Scientist: Our target is the immunity protein Imm1 from Asanoa, or possibly one domain of it, paired with a 64-residue minibinder.

Target: MRLERDRWADGRGSRLSRTDPTADQIEAAVRALDQRCHTEVVLTGHDGQYLAVEGGAGEYLVHLGSDEHDDVIALRTPSAPPGEVDVVAAGQVRRVDRRAVVDLATALRAVRAFAVDGRPDSTLYWGSG

Starting binder: MEESEDETYTKEEQKEIIKFLAKKKVKTKNGEIIAFEFKGKSFKMSSFFIKRQIRFYLEEEKKQ

Predicted complex (target, then binder):
């Protein structure tokens, strides 16, 4: 498995990568997301799948996709009120539906499941991404 | 395992790079690291990062 994340300082960004991350390293990277200095974490599984967690500071976007398909699934919060919110992802501001935003606890559940077997947690609410 | 870090870029450079890669229709496989040159600089980016950013760029273009 590979872990990738961004780092932004003084208007300049770069990508950091780590091979064979521990569960603690993965969770620390997700907890470090702050929509400022760190705005994206990507996990790459060995089955050609990825899980991306973007945002931070209580507001997260979670996507699961693969090399073999253009289809991407994303976590949803169906109970969220209507409207849009800005979330910083990969250093860029994205205006997204509030129902596309999940909290940290939900994002970590998806991360833990992916880290085990590279698959979506079926107890969470996934929609088209 | 140690983290590694690639070349730095501004937010505007990132957008320009993604437009360039979208026009080249870069093929991705199993999250491989893709090496390329842009404006005389060498970059290495994962195929999943590239794929995600191209998807976002194309979606934003359709909103115009």
């Amino acid at each position: 498995m590979r872990l990738e994340r961004d780092r932004w300082a003084d208007g300049r960004g770069s990508r950091l990568s780590r091979t064979d991350p521990t569960a603690d390293q993965i969770e620390a990277a997700v907890r470090a997301l702050d929509q400022r200095c760190h705005t994206e974490v990507v996990l790459t599984g060995h089955d050609g799948q990825y899980l991306a967690v973007e945002g931070g500071a209580g507001e997260y976007l979670v996507h699961l996709g693969s090399d073999e398909h253009d289809d991407v699934i994303a976590l949803r919060t169906p109970s969220a009120p209507p409207g849009e919110v800005d979330v910083v992802a990969a250093g860029q501001v994205r205006r997204v539906d509030r129902r596309a935003v999940v909290d940290l606890a939900t994002a970590l559940r998806a991360v833990r499941a992916f880290a085990v077997d590279g698959r979506p947690d079926s107890t969470l609410y996934w929609g088209s991404g | 395992m140690e983290e590694s870090e690639d070349e730095t870029y501004t937010k505007e450079e990132q957008k320009e790079i993604i437009k360039f890669l979208a026009k080249k229709k870069v093929k991705t496989k199993n999250g491989e690291i893709i090496a390329f040159e842009f404006k005389g600089k060498s970059f290495k980016m994962s195929s999943f990062f590239i794929k995600r950013q191209i998807r976002f760029y194309l979606e934003e273009e359709k909103k115009q």

Where is the site?

Colleague: Mostly on the target's strands, where arginines and glutamates lie among nonpolar residues. All structures and outcomes here are computational predictions rather than measurements. Each candidate is compared with the reference, the best design so far.

Scientist: Take M1H with G31N. Both loop residues make backbone hydrogen bonds, M1 to target R18 and G31 to target R2 and D67.

Colleague: Predicted affinity is lower. H1 adds target T19 and D20, and N31 trades target D67 for T44 and H46. Binder K11 and K15 let go of target Q92, perhaps outweighing those additions.

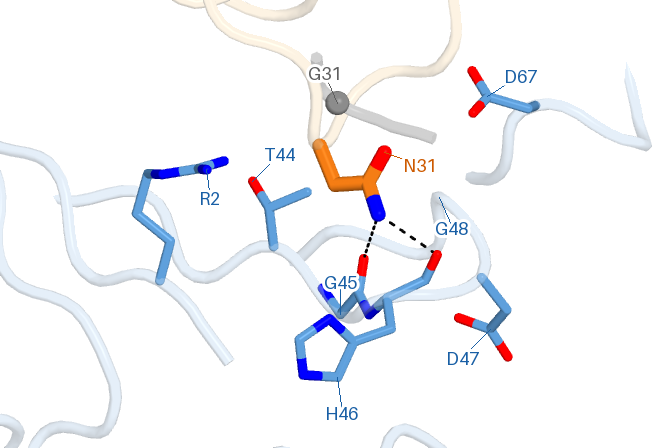
G31N near target R2, T44, H46 and D67, with the old residue gray, the new orange and the target blue. The close-ups each come from a single predicted structure, whose polar contacts are dashed; the text follows the consensus of the predictions, so the two can differ.

Scientist: What about Y9V with K41A? Loop residue Y9 lies against target W8, G13 and S14, while strand residue K41 sits near the similarly charged target R12.

Colleague: A predicted loss. A41 has no stable contact, V9 loses target S14, and the pose shifts. Shrinking the aromatic side chain may cost more than relieving repulsion returns.

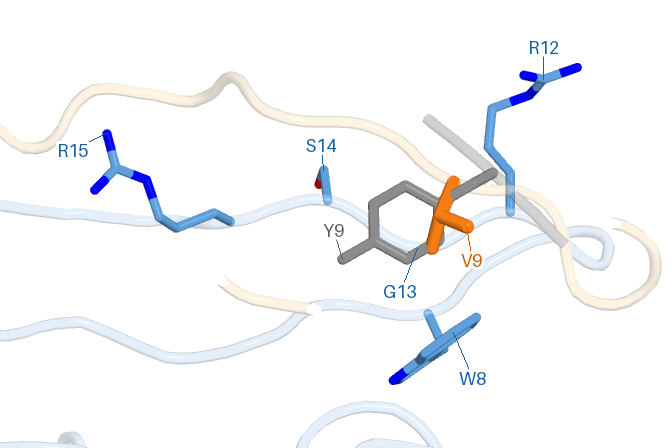
Y9V beside target W8, G13 and S14.

Scientist: And T8D with I33Y? Loop residue T8 hydrogen-bonds to target R12; strand residue I33 grazes target R2 and E4.

Colleague: This comes out behind in the prediction. D8 forms a salt bridge with target R12 and Y33 bonds to target S17, but binder K11 loses its hydrogen bond to target G91. Neither mutation can be singled out.

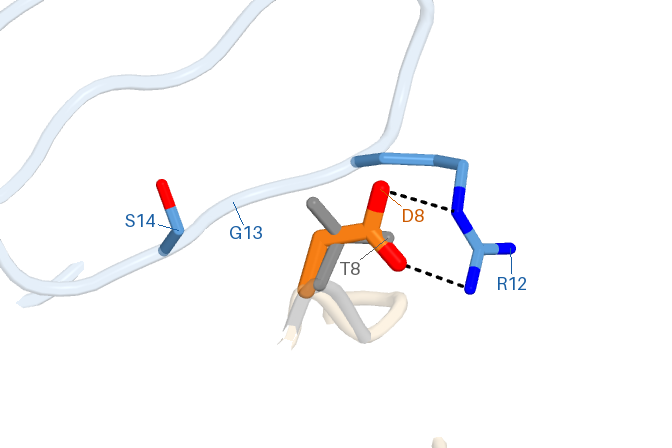
T8D beside target R12, G13 and S14.

Scientist: Consider E3K with R52G. Loop residue E3 pairs with target R5. R52, in the second helix, pairs with target E40 and E54 and rests against Y50 and A52.

Colleague: Predicted affinity is far lower, and no reliable pose emerges. Reversing one charge and deleting another plausibly removes salt bridges in separate parts of the site.

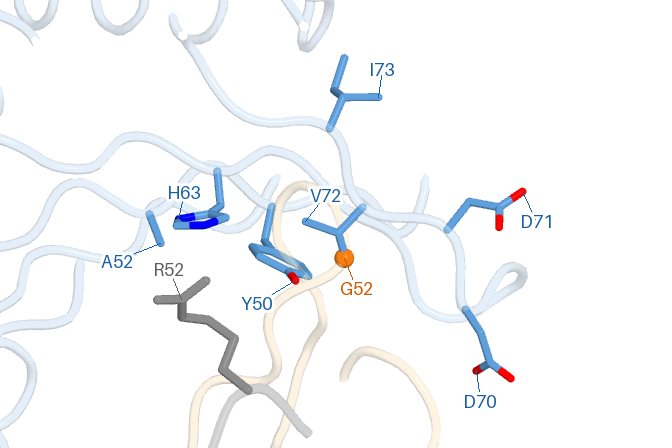
R52G laid onto the earlier design's pose, near target Y50, A52 and H63.

Scientist: How about T8S with K11Q? T8 bonds to target R12. K11, in the first helix, touches target W8 and G91 and hydrogen-bonds to G91 and Q92.

Colleague: The prediction is essentially unchanged. Both replacements preserve those hydrogen bonds, which may explain the tolerance.

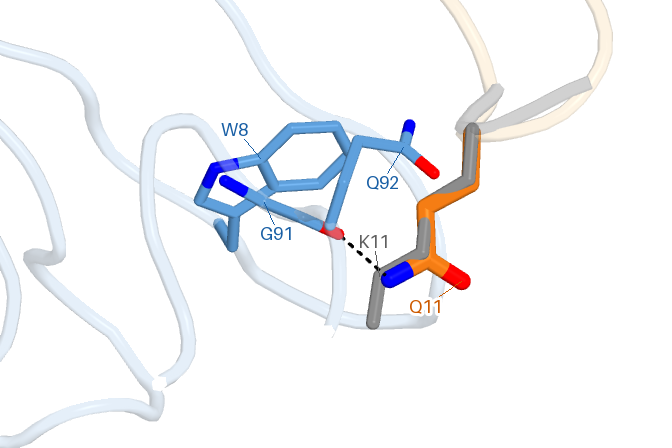
K11Q beside target W8, G91 and Q92.

Scientist: What of M1Y with S46Y? M1's backbone bonds to target R18, and S46, on the second strand, bonds to target E4.

Colleague: A large predicted loss, without a dependable pose. Tyrosine might crowd the space serine occupies, though either mutation could be responsible.

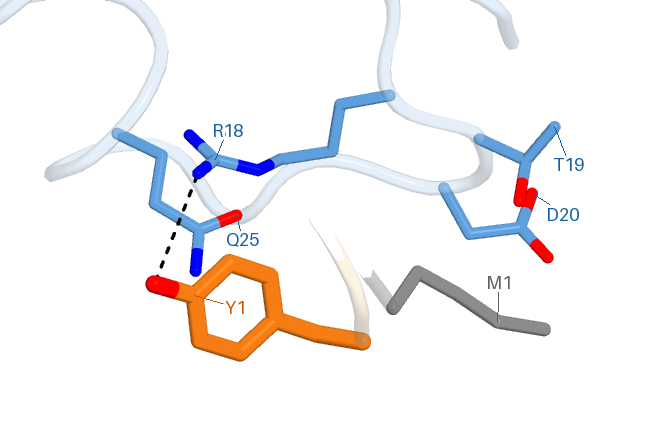
M1Y near target R18, T19 and D20.

Scientist: And S4M with E13W? Loop residue S4 bonds to target S17 through backbone and side chain; helical E13 pairs with target R12.

Colleague: Predicted affinity stays about level. M4 retains the backbone bond and W13 finds no lasting partner, suggesting neither original side chain is essential.

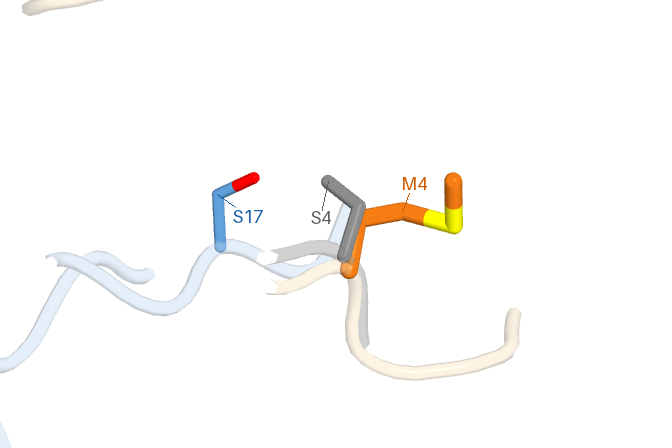
S4M beside target S17.

Scientist: Suppose K11Q comes with T8E, again changing the residues facing target R12, W8, G91 and Q92?

Colleague: Little changes in the prediction. E8 forms a salt bridge with target R12 as binder E13 loses its own, possibly an even exchange. Q11 still holds target W8 and Q92.

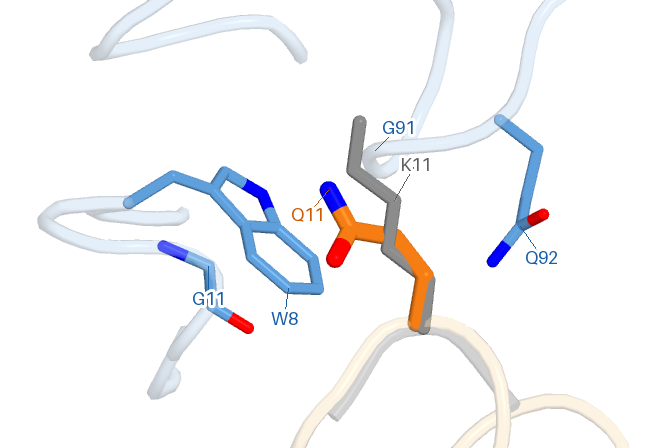
K11Q among target W8, G11, G91 and Q92.

Scientist: Take Q14M with S46H. Helical Q14 touches target W8 and bonds to the backbone of target A90; S46 bonds to target E4.

Colleague: The pair is expected to reduce affinity sharply. H46 reaches target E4 and T44, but M14 disengages and binder K11 loses its bond to target Q92. The first helix may be less well anchored.

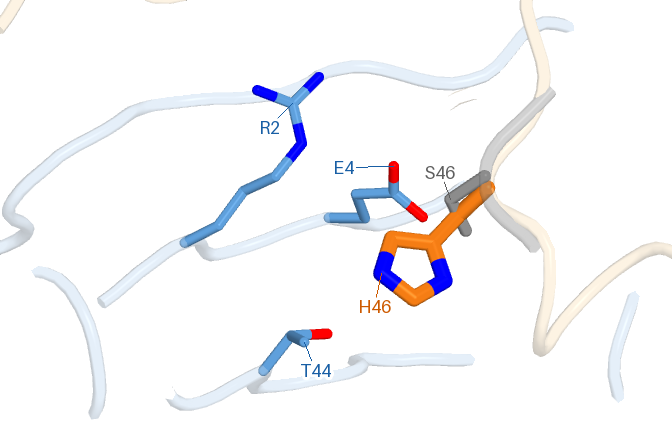
S46H beside target R2, E4 and T44.

Scientist: What about S4E with D6S? These loop residues pair backbone to backbone with target S17 and R15, respectively.

Colleague: Predicted affinity is higher, making this the reference. Both pairings persist, and S6 adds packing and another hydrogen bond to target R15. That closer fit may help, as might the new glutamate's charge near an arginine-rich strand.

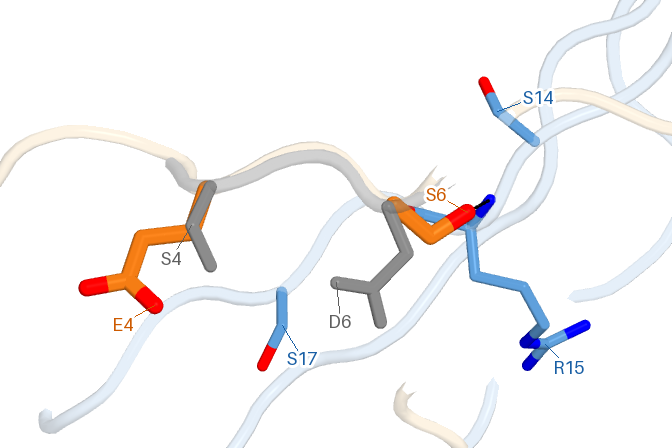
S4E and D6S along target S14, R15 and S17.

Scientist: From there, M1N with Y9W? M1 bonds to target R18, and Y9 lies against target W8, G13 and S14.

Colleague: A predicted gain, and both mutations join the reference. N1 adds a bond to the backbone of target D20. W9 keeps the backbone pairing with target G13 and leans on R15. Broad aromatic rings suit arginine, although either mutation could contribute.

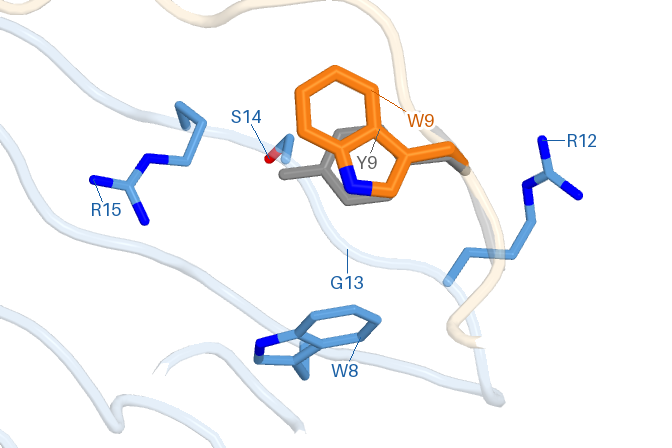
Y9W near target W8, G13 and R15.

Scientist: And S6E with Q14L? S6 holds target R15, while Q14 contacts target W8 and A90.

Colleague: That falls far behind in the prediction. E6 retains only the backbone pairing, and L14 makes no stable contact. Like methionine, leucine cannot supply glutamine's hydrogen bond, which may be part of the cost.

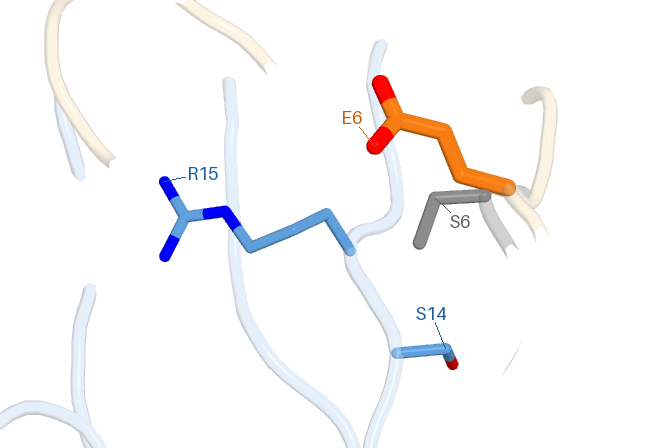
S6E beside target S14 and R15.

Scientist: Consider W9T with R52Q. W9 rests on target R15, and R52 pairs with target E40 and E54.

Colleague: Predicted affinity drops steeply. T9 keeps just its backbone bond, and neutral Q52 hardly reaches the glutamates. Lost packing and lost salt bridges probably both matter.

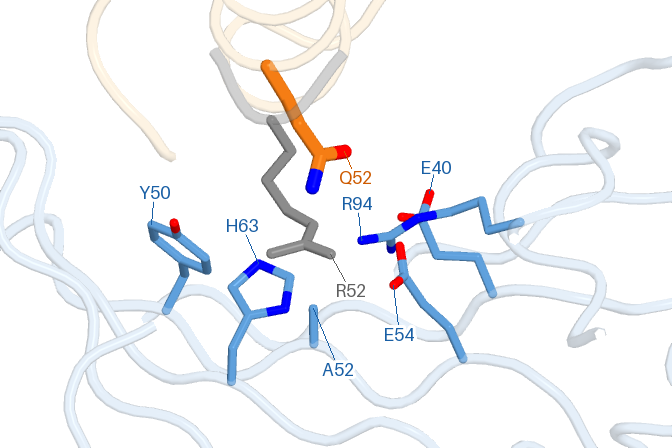
R52Q near target E40, Y50, E54 and H63.

Scientist: How about binder E4D with E32D? Binder E4 pairs with the backbone of target S17, and loop residue E32 only brushes target R2.

Colleague: A large predicted loss. D4 keeps its pairing, D32 has no steady partner, and the first helix loses contacts with target W8, G91 and Q92. The local contacts don't explain why shorter acids cost so much.

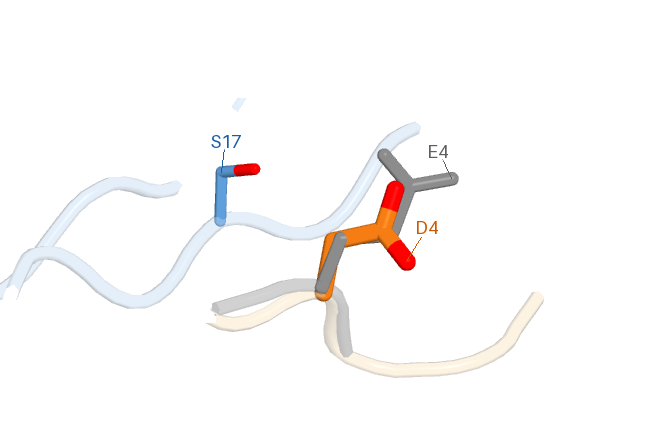
E4D beside target S17.

Scientist: What does W9N do alone, replacing the ring against target R15?

Colleague: It is expected to reduce affinity. N9 retains the backbone bond to target G13 but loses the packing on R15, suggesting that the ring itself contributes.

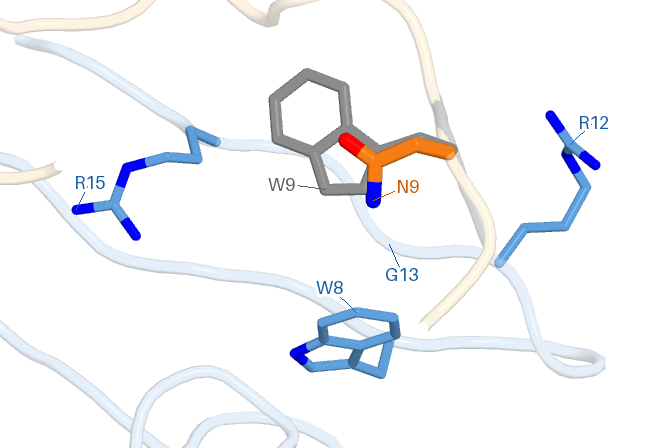
W9N near target W8, G13 and R15.

Scientist: And F48T? In the second helix, F48 touches target T44, G48, Q49, Y50 and D67.

Colleague: This candidate comes out ahead in the prediction and becomes the reference. T48 still touches target Y50 and now hydrogen-bonds to T44. A small hydroxyl-bearing side chain may suit this partly polar patch better than a phenyl ring.

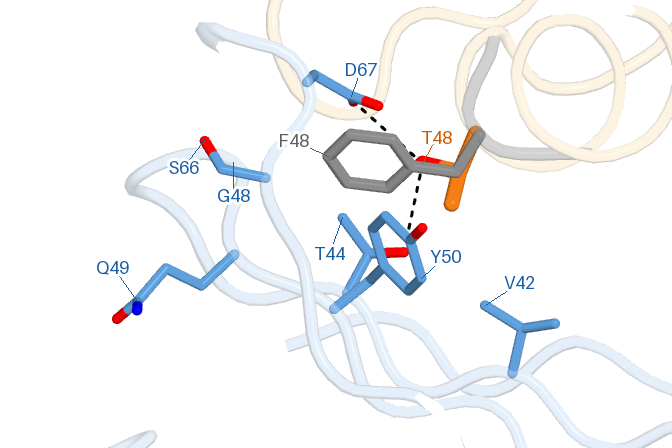
F48T among target T44, G48, Y50 and D67.

Scientist: What about K51R? In that same helix, K51 now only skims target D67.

Colleague: Predicted affinity is about the same, so the reference stands. R51 finds no lasting contact, consistent with a peripheral position.

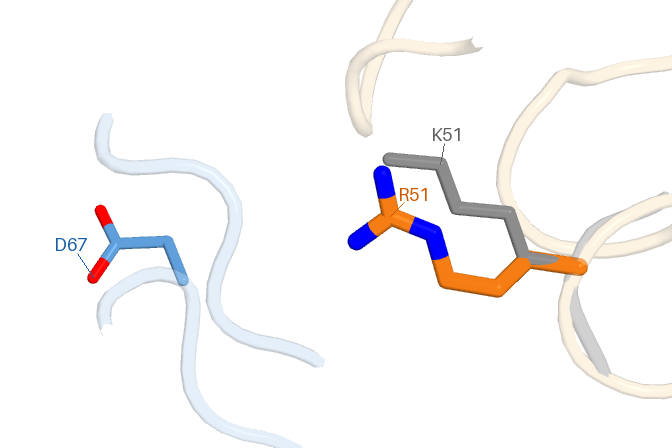
K51R near target D67.

Scientist: Which design is best overall?

Colleague: The one carrying M1N, S4E, D6S, Y9W and F48T. Its predicted affinity is far higher than the starting design's, and its interface is modelled with confidence.

Final binder: NEEEESETWTKEEQKEIIKFLAKKKVKTKNGEIIAFEFKGKSFKMSSTFIKRQIRFYLEEEKKQ

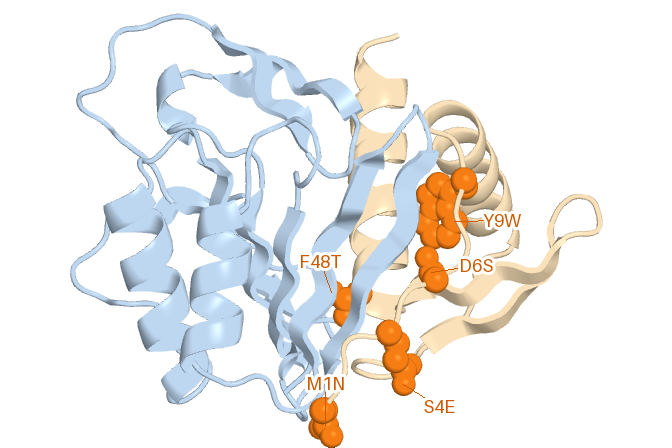
The final complex, with the target pale blue, the binder pale orange and side chains that differ from the start as orange spheres.

Scientist: So what does this target want from a binder?

Colleague: The predictions favor an extended segment whose backbone, at binder positions 4, 6 and 9, pairs with target S17, R15 and G13. Acidic binder E3 and E5 meet target R5 and R7. Glutamate at 4 and serine at 6 are favored as a pair, and a large aromatic at 9 covers target R15.

In the first helix, they favor glutamine at 14, bonding to target A90, and lysine or glutamine at 11, against target W8 and Q92. Further along, they favor small polar residues at binder 46 and 48, bonding to target E4 and T44, and arginine at 52 for target E40 and E54.

They argue against shrinking binder position 9. Bulk at 46, nonpolar residues at 14, losing the charge at 52 and shortening the acids at 4 and 32 also accompany large predicted losses, though that evidence comes only from paired mutations.